Scientist: A helical tyrosine, flanked by charged residues, marks this site on a TetR/AcrR family transcriptional regulator from Coprobacillaceae.

The target is: MDQKTDKRVIKTKHAIYKAFVELLNEKDINQITITDVAKRANINRKTFYNYYSDINDVMEEIENLVVAAFIKNIGTVEFTNMADFLTEIFIKFTETVNHDLEFYGLLFKTNNRSFLIVKIVDILKKYVQQRIEETETLDQKRFKVAVDLCIPGIISVYMNWFTNSYDYSIEELSSLLTDFILNGIQKNWPGN

The starting minibinder is: MERAKKIIEYMYIYIFDVDPEDEEALEKFRNSEEFSELLEKAGGESEDDAEVIILFELTKRRR

The predicted pose of the binder on its target:
């Protein structure tokens, strides 16, 4: 009884998330109604109201779900030095995306229709900044710039990969970005 | 305050893979010293800054 109920709740919430993200790829958030989401998710309006009060509640939960998924992985990375730390952060981002390529593909395509991605990126960036501030390194100013480049940059590259189809596999793309982070432009081209 | 409590519980569920229907486990967490400490640290902050603090402290304790 309890396990059957748990599976139904999870399945229904997943259907609502997917329906909402699909609708965000079709029209602006101000045009999305509860009826739209319920119809797309193949549920009635009463079922929607069992979990959420409005569309904004759904968006907030998706934001929190995505942030938690990335943080669960990047939160395990311990600081050793800046290059290794940022590299491990990037590897964990890649693992998170690879875990659910279909969902993240849909999610990243919504970037032009809402502030959802912008807010997610901002929270992740601030989280990594706070991790670096804990370290008491003398190069805090340089690290802040590096994080401001790397966190939004990683997300931007994934968004482009899903929409523009770079001629790389996601594994090849990850290797390329890891090399850029580890070596930097300065190390790879010391005269430039 | 109530939003901070919601964020703490939600992030706890997802970061630690807690069954969201296990009300006994969730009630035990809500009454824990850890929950109270997280709520105190998050208090007085903007919603976004509170969320970052909660995420930082939860993952620090996991490490």
């Amino acid at each position: 009884m309890d396990q059957k109920t748990d599976k139904r709740v999870i399945k229904t919430k997943h259907a609502i998330y997917k329906a909402f993200v699909e609708l965000l790829n079709e029209k602006d958030i101000n045009q999305i109604t509860i009826t739209d989401v319920a119809k797309r998710a193949n549920i009635n309006r009463k079922t929607f109201y069992n979990y959420y009060s409005d569309i904004n509640d759904v968006m907030e939960e998706i934001e929190n779900l995505v942030v938690a998924a990335f943080i669960k992985n990047i939160g395990t990375v311990e600081f050793t030095n800046m290059a290794d730390f940022l590299t491990e952060i990037f590897i964990k981002f890649t693992e998170t995306v690879n875990h659910d390529l279909e969902f993240y593909g849909l999610l990243f395509k919504t970037n032009n229709r809402s502030f959802l991605i912008v807010k997610i990126v901002d929270i992740l960036k601030k989280y990594v900044q706070q991790r670096i501030e804990e370290t008491e390194t003398l190069d805090q100013k340089r690290f802040k710039v590096a994080v401001d480049l790397c966190i939004p940059g990683i997300i931007s590259v994934y968004m482009n990969w899903f929409t523009n189809s770079y001629d790389y596999s996601i594994e090849e793309l990850s290797s390329l970005l890891t090399d850029f982070i580890l070596n930097g432009i300065q190390k790879n081209w010391p005269g430039n | 305050m109530e939003r901070a409590k919601k964020i703490i519980e939600y992030m706890y569920i997802y970061i630690f893979d807690v069954d969201p229907e296990d009300e006994e486990a969730l009630e035990k967490f809500r009454n824990s010293e850890e929950f109270s400490e997280l709520l105190e640290k998050a208090g007085g902050e903007s919603e976004d800054d509170a969320e970052v603090i909660i995420l930082f402290e939860l993952t620090k304790r996991r490490r």

Colleague: All structures and binding changes here come from a model's assessment of each variant, not from measurement. The binder's helix 1 lies along target residues E60 to A68, while its helix 4 covers that tyrosine, Y127.

Scientist: What does I7→L, in helix 1, do in the first round?

Colleague: Predicted binding is much stronger, and this becomes the reference, the design that further mutations build on. Isoleucine has no consistent target contact, and leucine only grazes the target's N64. Nearby, binder Y14 gains contacts with target A69 and K72, while binder L55 loses target V67. Leucine may help by reseating helix 1.

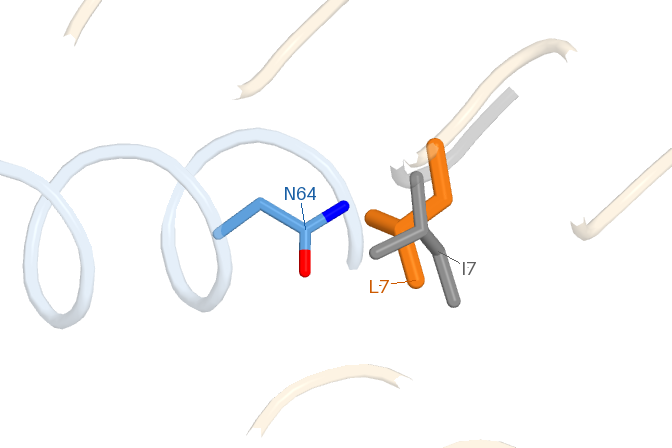
I7→L beside target N64, with the old side chain gray, the new one orange and the target's residues blue. Only one of the repeated predictions is pictured each time, with dashes for its possible hydrogen bonds; a bond that most other predictions lack is treated as absent in the text.

Scientist: What about Y14→V, further along that helix?

Colleague: It weakens predicted binding, so the reference stands. Tyrosine lies against the target's L65, A68, A69 and K72, with a backbone hydrogen bond to K72. The smaller valine keeps only A68, and the lost contacts probably explain the drop.

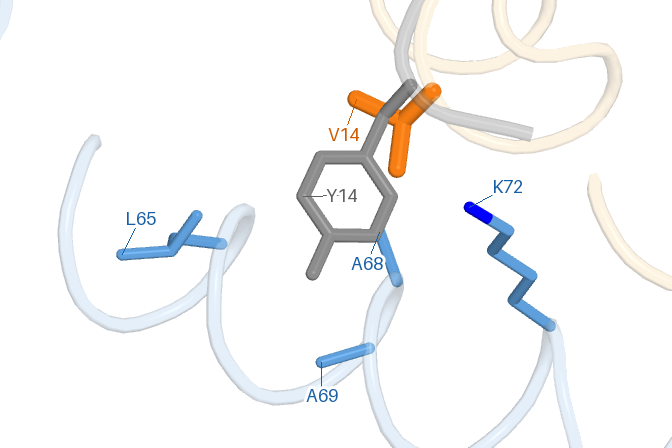
Y14→V with target L65, A68, A69 and K72.

Scientist: And Y10→Q + L55→F + F56→D, across helices 1 and 4?

Colleague: Predicted binding is far weaker, and the model cannot place the binder reliably. In the reference, Y10 meets target E61 and N64, L55 meets target I71 and Y127, and F56 spans target Y127, Q130, R131 and E134. Replacing that ring with a short acid near E134 looks costly, but no mutation can be blamed individually.

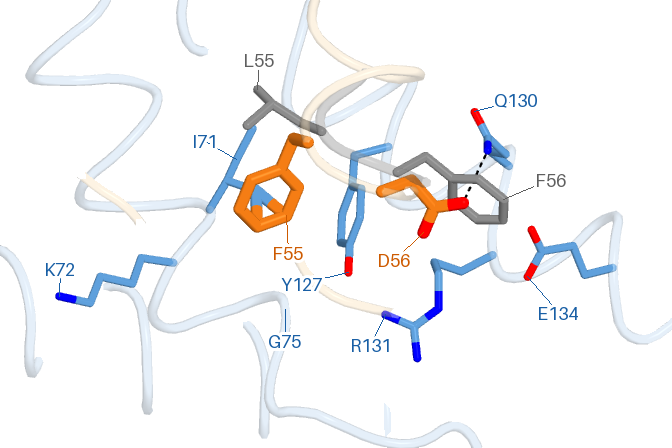
F56→D and L55→F with target I71, K72, G75, Y127, Q130, R131 and E134.

Scientist: How does R3→N + Y10→V + E21→Y fare, in helix 1 and the following loop?

Colleague: Much weaker predicted binding, again with no trustworthy placement. Asparagine cannot keep R3's salt bridge to target E60, and valine lacks Y10's reach toward target E61 and N64. Those losses may outweigh any relief from removing E21's negative charge near target D6.

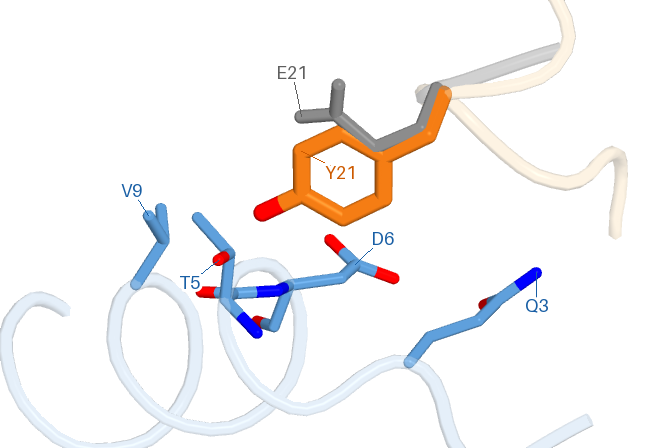
E21→Y, overlaid on the earlier design's pose, with target Q3, T5, D6 and V9.

Scientist: What happens with E51→I in helix 4?

Colleague: Predicted binding is stronger, making this the reference. Glutamate only brushes the target's E63, N64, V67 and I123, whereas isoleucine settles against I123. A nonpolar side chain plausibly suits that neighbor and avoids an acid near E63. Binder D19 and E21 also no longer sit close to target D6, though binder V52 loses target Y127.

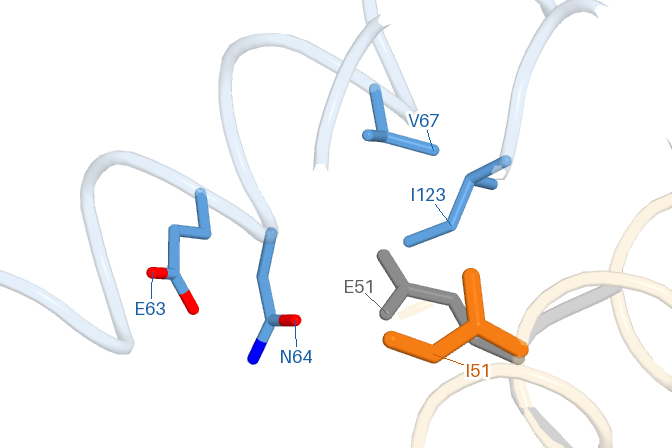
E51→I with target E63, N64, V67 and I123.

Scientist: What does Y14→V do on this background?

Colleague: Predicted binding is about the same, and the reference keeps tyrosine. Valine's packing again shrinks to target A68, but this time the backbone hydrogen bond to target K72 survives, which may soften the loss.

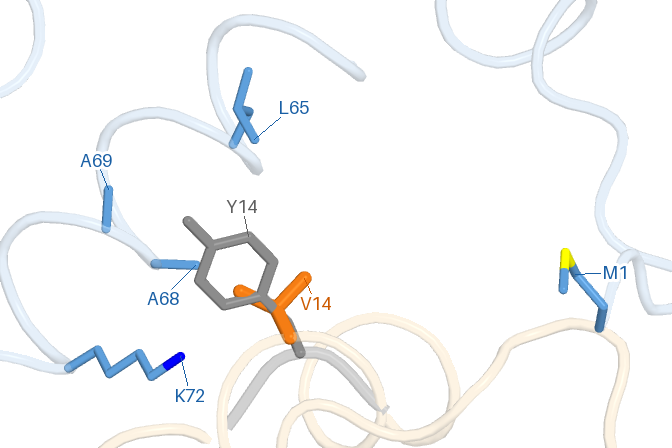
Y14→V with target M1, L65, A68, A69 and K72.

Scientist: And V18→N, in the loop after helix 1?

Colleague: That gives weaker predicted binding, so valine stays. Neither residue contacts the target consistently, leaving the cause unclear. Binder E21 does return to the vicinity of target D6, a possible repulsion.

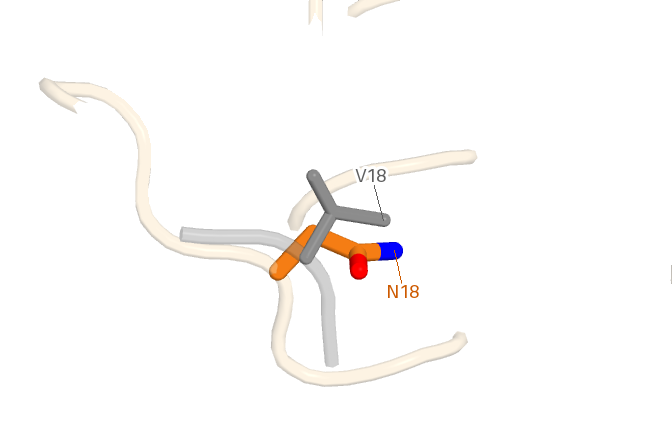
V18→N, with no target residue close enough to draw.

Scientist: What comes of R3→S, early in helix 1?

Colleague: Little changes in predicted binding, and arginine is retained. In this reference it only skims target E60, so serine, with no lasting contact, seems to give up little.

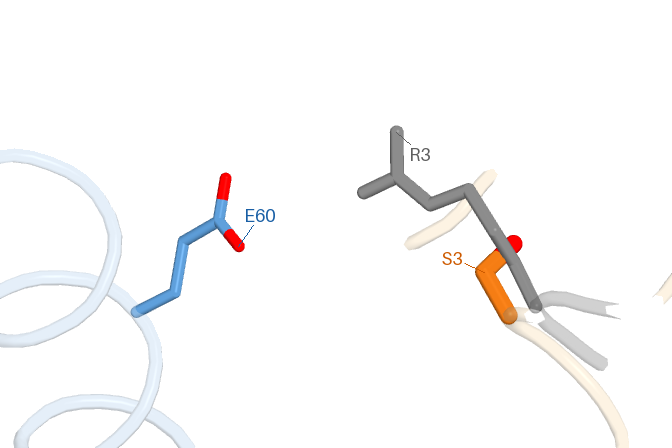
R3→S with target E60.

Scientist: How about D48→Q + F56→T + R63→D, along helix 4 and the tail?

Colleague: Predicted binding weakens sharply. Q48 trades aspartate's salt bridge with target K119 for a hydrogen bond to target K126. T56 retains only target Q130 from the broad patch under phenylalanine. D63 loses arginine's contact with target R131 and salt bridge to target E134, and merely grazes G75. Lost packing and lost charge pairing could both contribute.

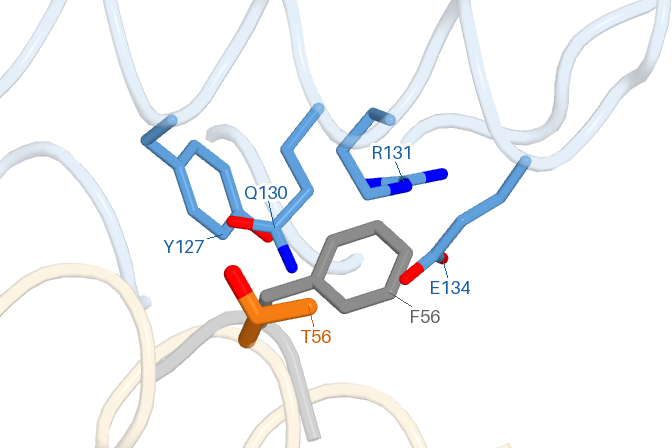
F56→T with target Y127, Q130, R131 and E134.

Scientist: And D48→E by itself?

Colleague: Predicted binding holds level, so the reference is unchanged. The longer acid moves its salt bridge from target K119 to K126, still touching target I123 and still near the like charge of D122. Either lysine appears to serve as a partner.

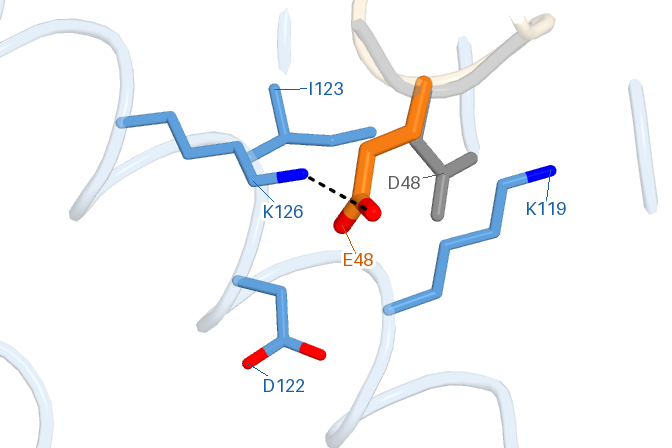
D48→E with target K119, D122, I123 and K126.

Scientist: What does the round with A4→L + Y14→V + R62→L show?

Colleague: Stronger predicted binding, and all three enter the reference. At the end of helix 4, arginine hardly reaches target K72, while leucine rests against K72 and T76 and removes a positive charge near that lysine. Binder T59 also gains target I71, and binder R63 hydrogen bonds to the backbone of target G75. In helix 1, position 4 has no regular target contact either way, and V14 keeps only target A68. L62 is a plausible source of the gain, but no variant isolates it.

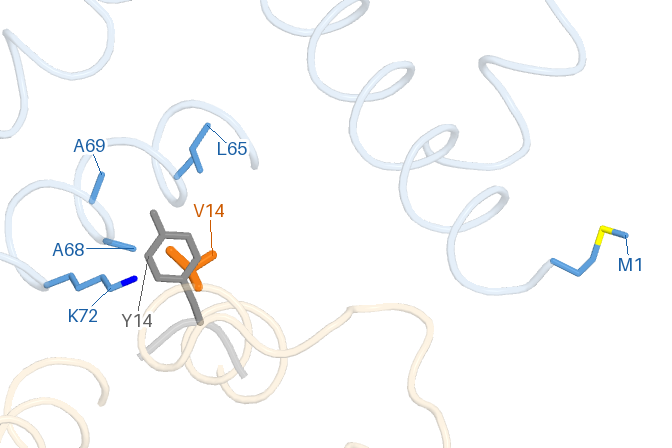
Y14→V with target M1, L65, A68, A69 and K72.

Scientist: What about I15→K + V52→W + F56→I, in helices 1 and 4?

Colleague: Binding is predicted to be far weaker, with no dependable arrangement of the complex. I15 lies against target K72, where lysine could be repelled. V52 fits against target I123, K126 and Y127, where tryptophan may be too bulky, and isoleucine lacks F56's broad ring. Any of these could matter.

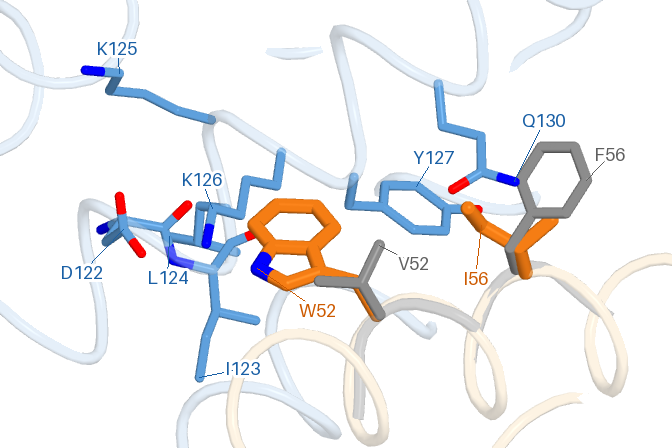
V52→W and F56→I, overlaid on the earlier design's pose, with target D122, I123, L124, K125, K126, Y127 and Q130.

Scientist: How does Y10→L do in helix 1?

Colleague: It leaves predicted binding essentially unchanged, and tyrosine stays. Tyrosine covers target E61, N64 and L65, while leucine holds only L65. That hydrophobic contact may be enough here.

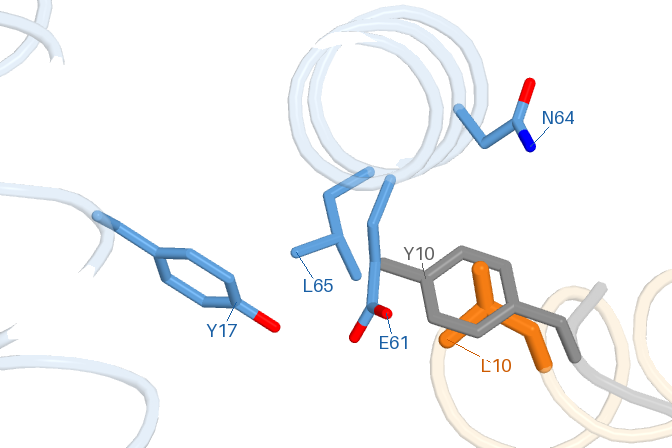
Y10→L with target Y17, E61, N64 and L65.

Scientist: And V52→H + F56→D + T59→L, all in helix 4?

Colleague: Predicted binding is much weaker, and the binder's position becomes uncertain. V52 and F56 give way to polar residues where they met target Y127, and leucine cannot reproduce T59's side-chain hydrogen bond to it. Together they probably disrupt the fit around that tyrosine.

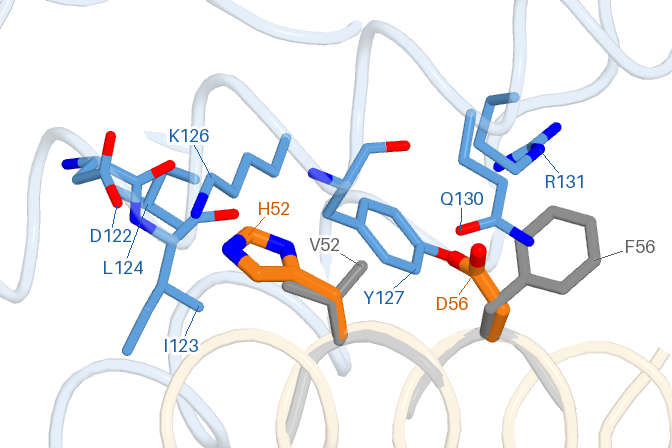
V52→H and F56→D, overlaid on the earlier design's pose, with target D122, I123, L124, K126, Y127, Q130 and R131.

Scientist: What follows from L7→S + Y10→W + V52→Y?

Colleague: Far weaker predicted binding. Y52 hydrogen bonds to target Q130 and the backbone of K126, but loses valine's contact with I123. S7 loses leucine's light touch on target N64, and W10 leaves target E61, N64 and L65 for K13. Binder M11 and V14 also come away from target N64 and A68, respectively. The binder seems to shift, at a cost the new hydrogen bonds do not repay.

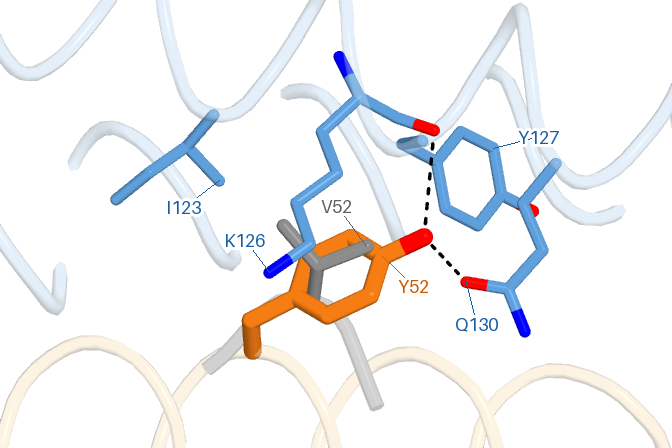
V52→Y with target I123, K126, Y127 and Q130.

Scientist: Which design is best overall?

Colleague: The one carrying A4→L + I7→L + Y14→V + E51→I + R62→L, with a confidently modelled interface and much stronger predicted binding than the start.

Its sequence is: MERLKKLIEYMYIVIFDVDPEDEEALEKFRNSEEFSELLEKAGGESEDDAIVIILFELTKRLR

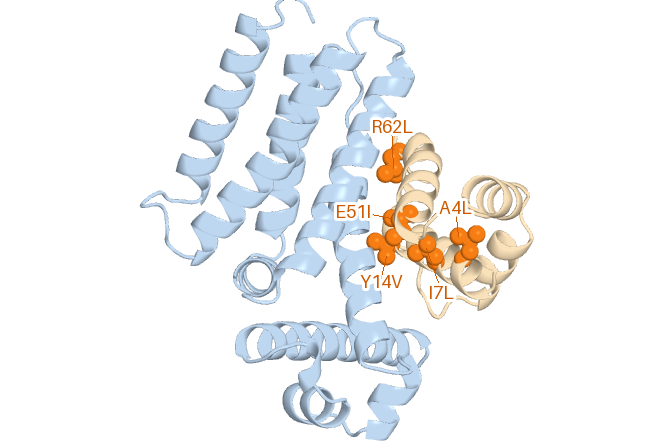
The final complex, with the target pale blue, the binder pale orange and side chains that differ from the start as orange spheres.

Scientist: So what does this target want from a binder?

Colleague: The predictions favor a largely nonpolar face on helix 4: I51 and a compact V52 against target I123, L55 against target V67 and I71, and aromatic F56 across target Y127. T59 adds a hydrogen bond to that tyrosine, and L62 extends the face to target K72 and T76.

In helix 1, they favor leucine over isoleucine at 7, accept tyrosine or leucine at 10, and tolerate valine at 14 only in some backgrounds. Around the edge, either acid at 48 pairs with a target lysine and R63 pairs with target E134, while R3 looks dispensable.

They argue against glutamate at 51 and asparagine at 18. Enlarging V52 or removing F56's ring also looks best avoided, although that evidence comes entirely from combined mutations.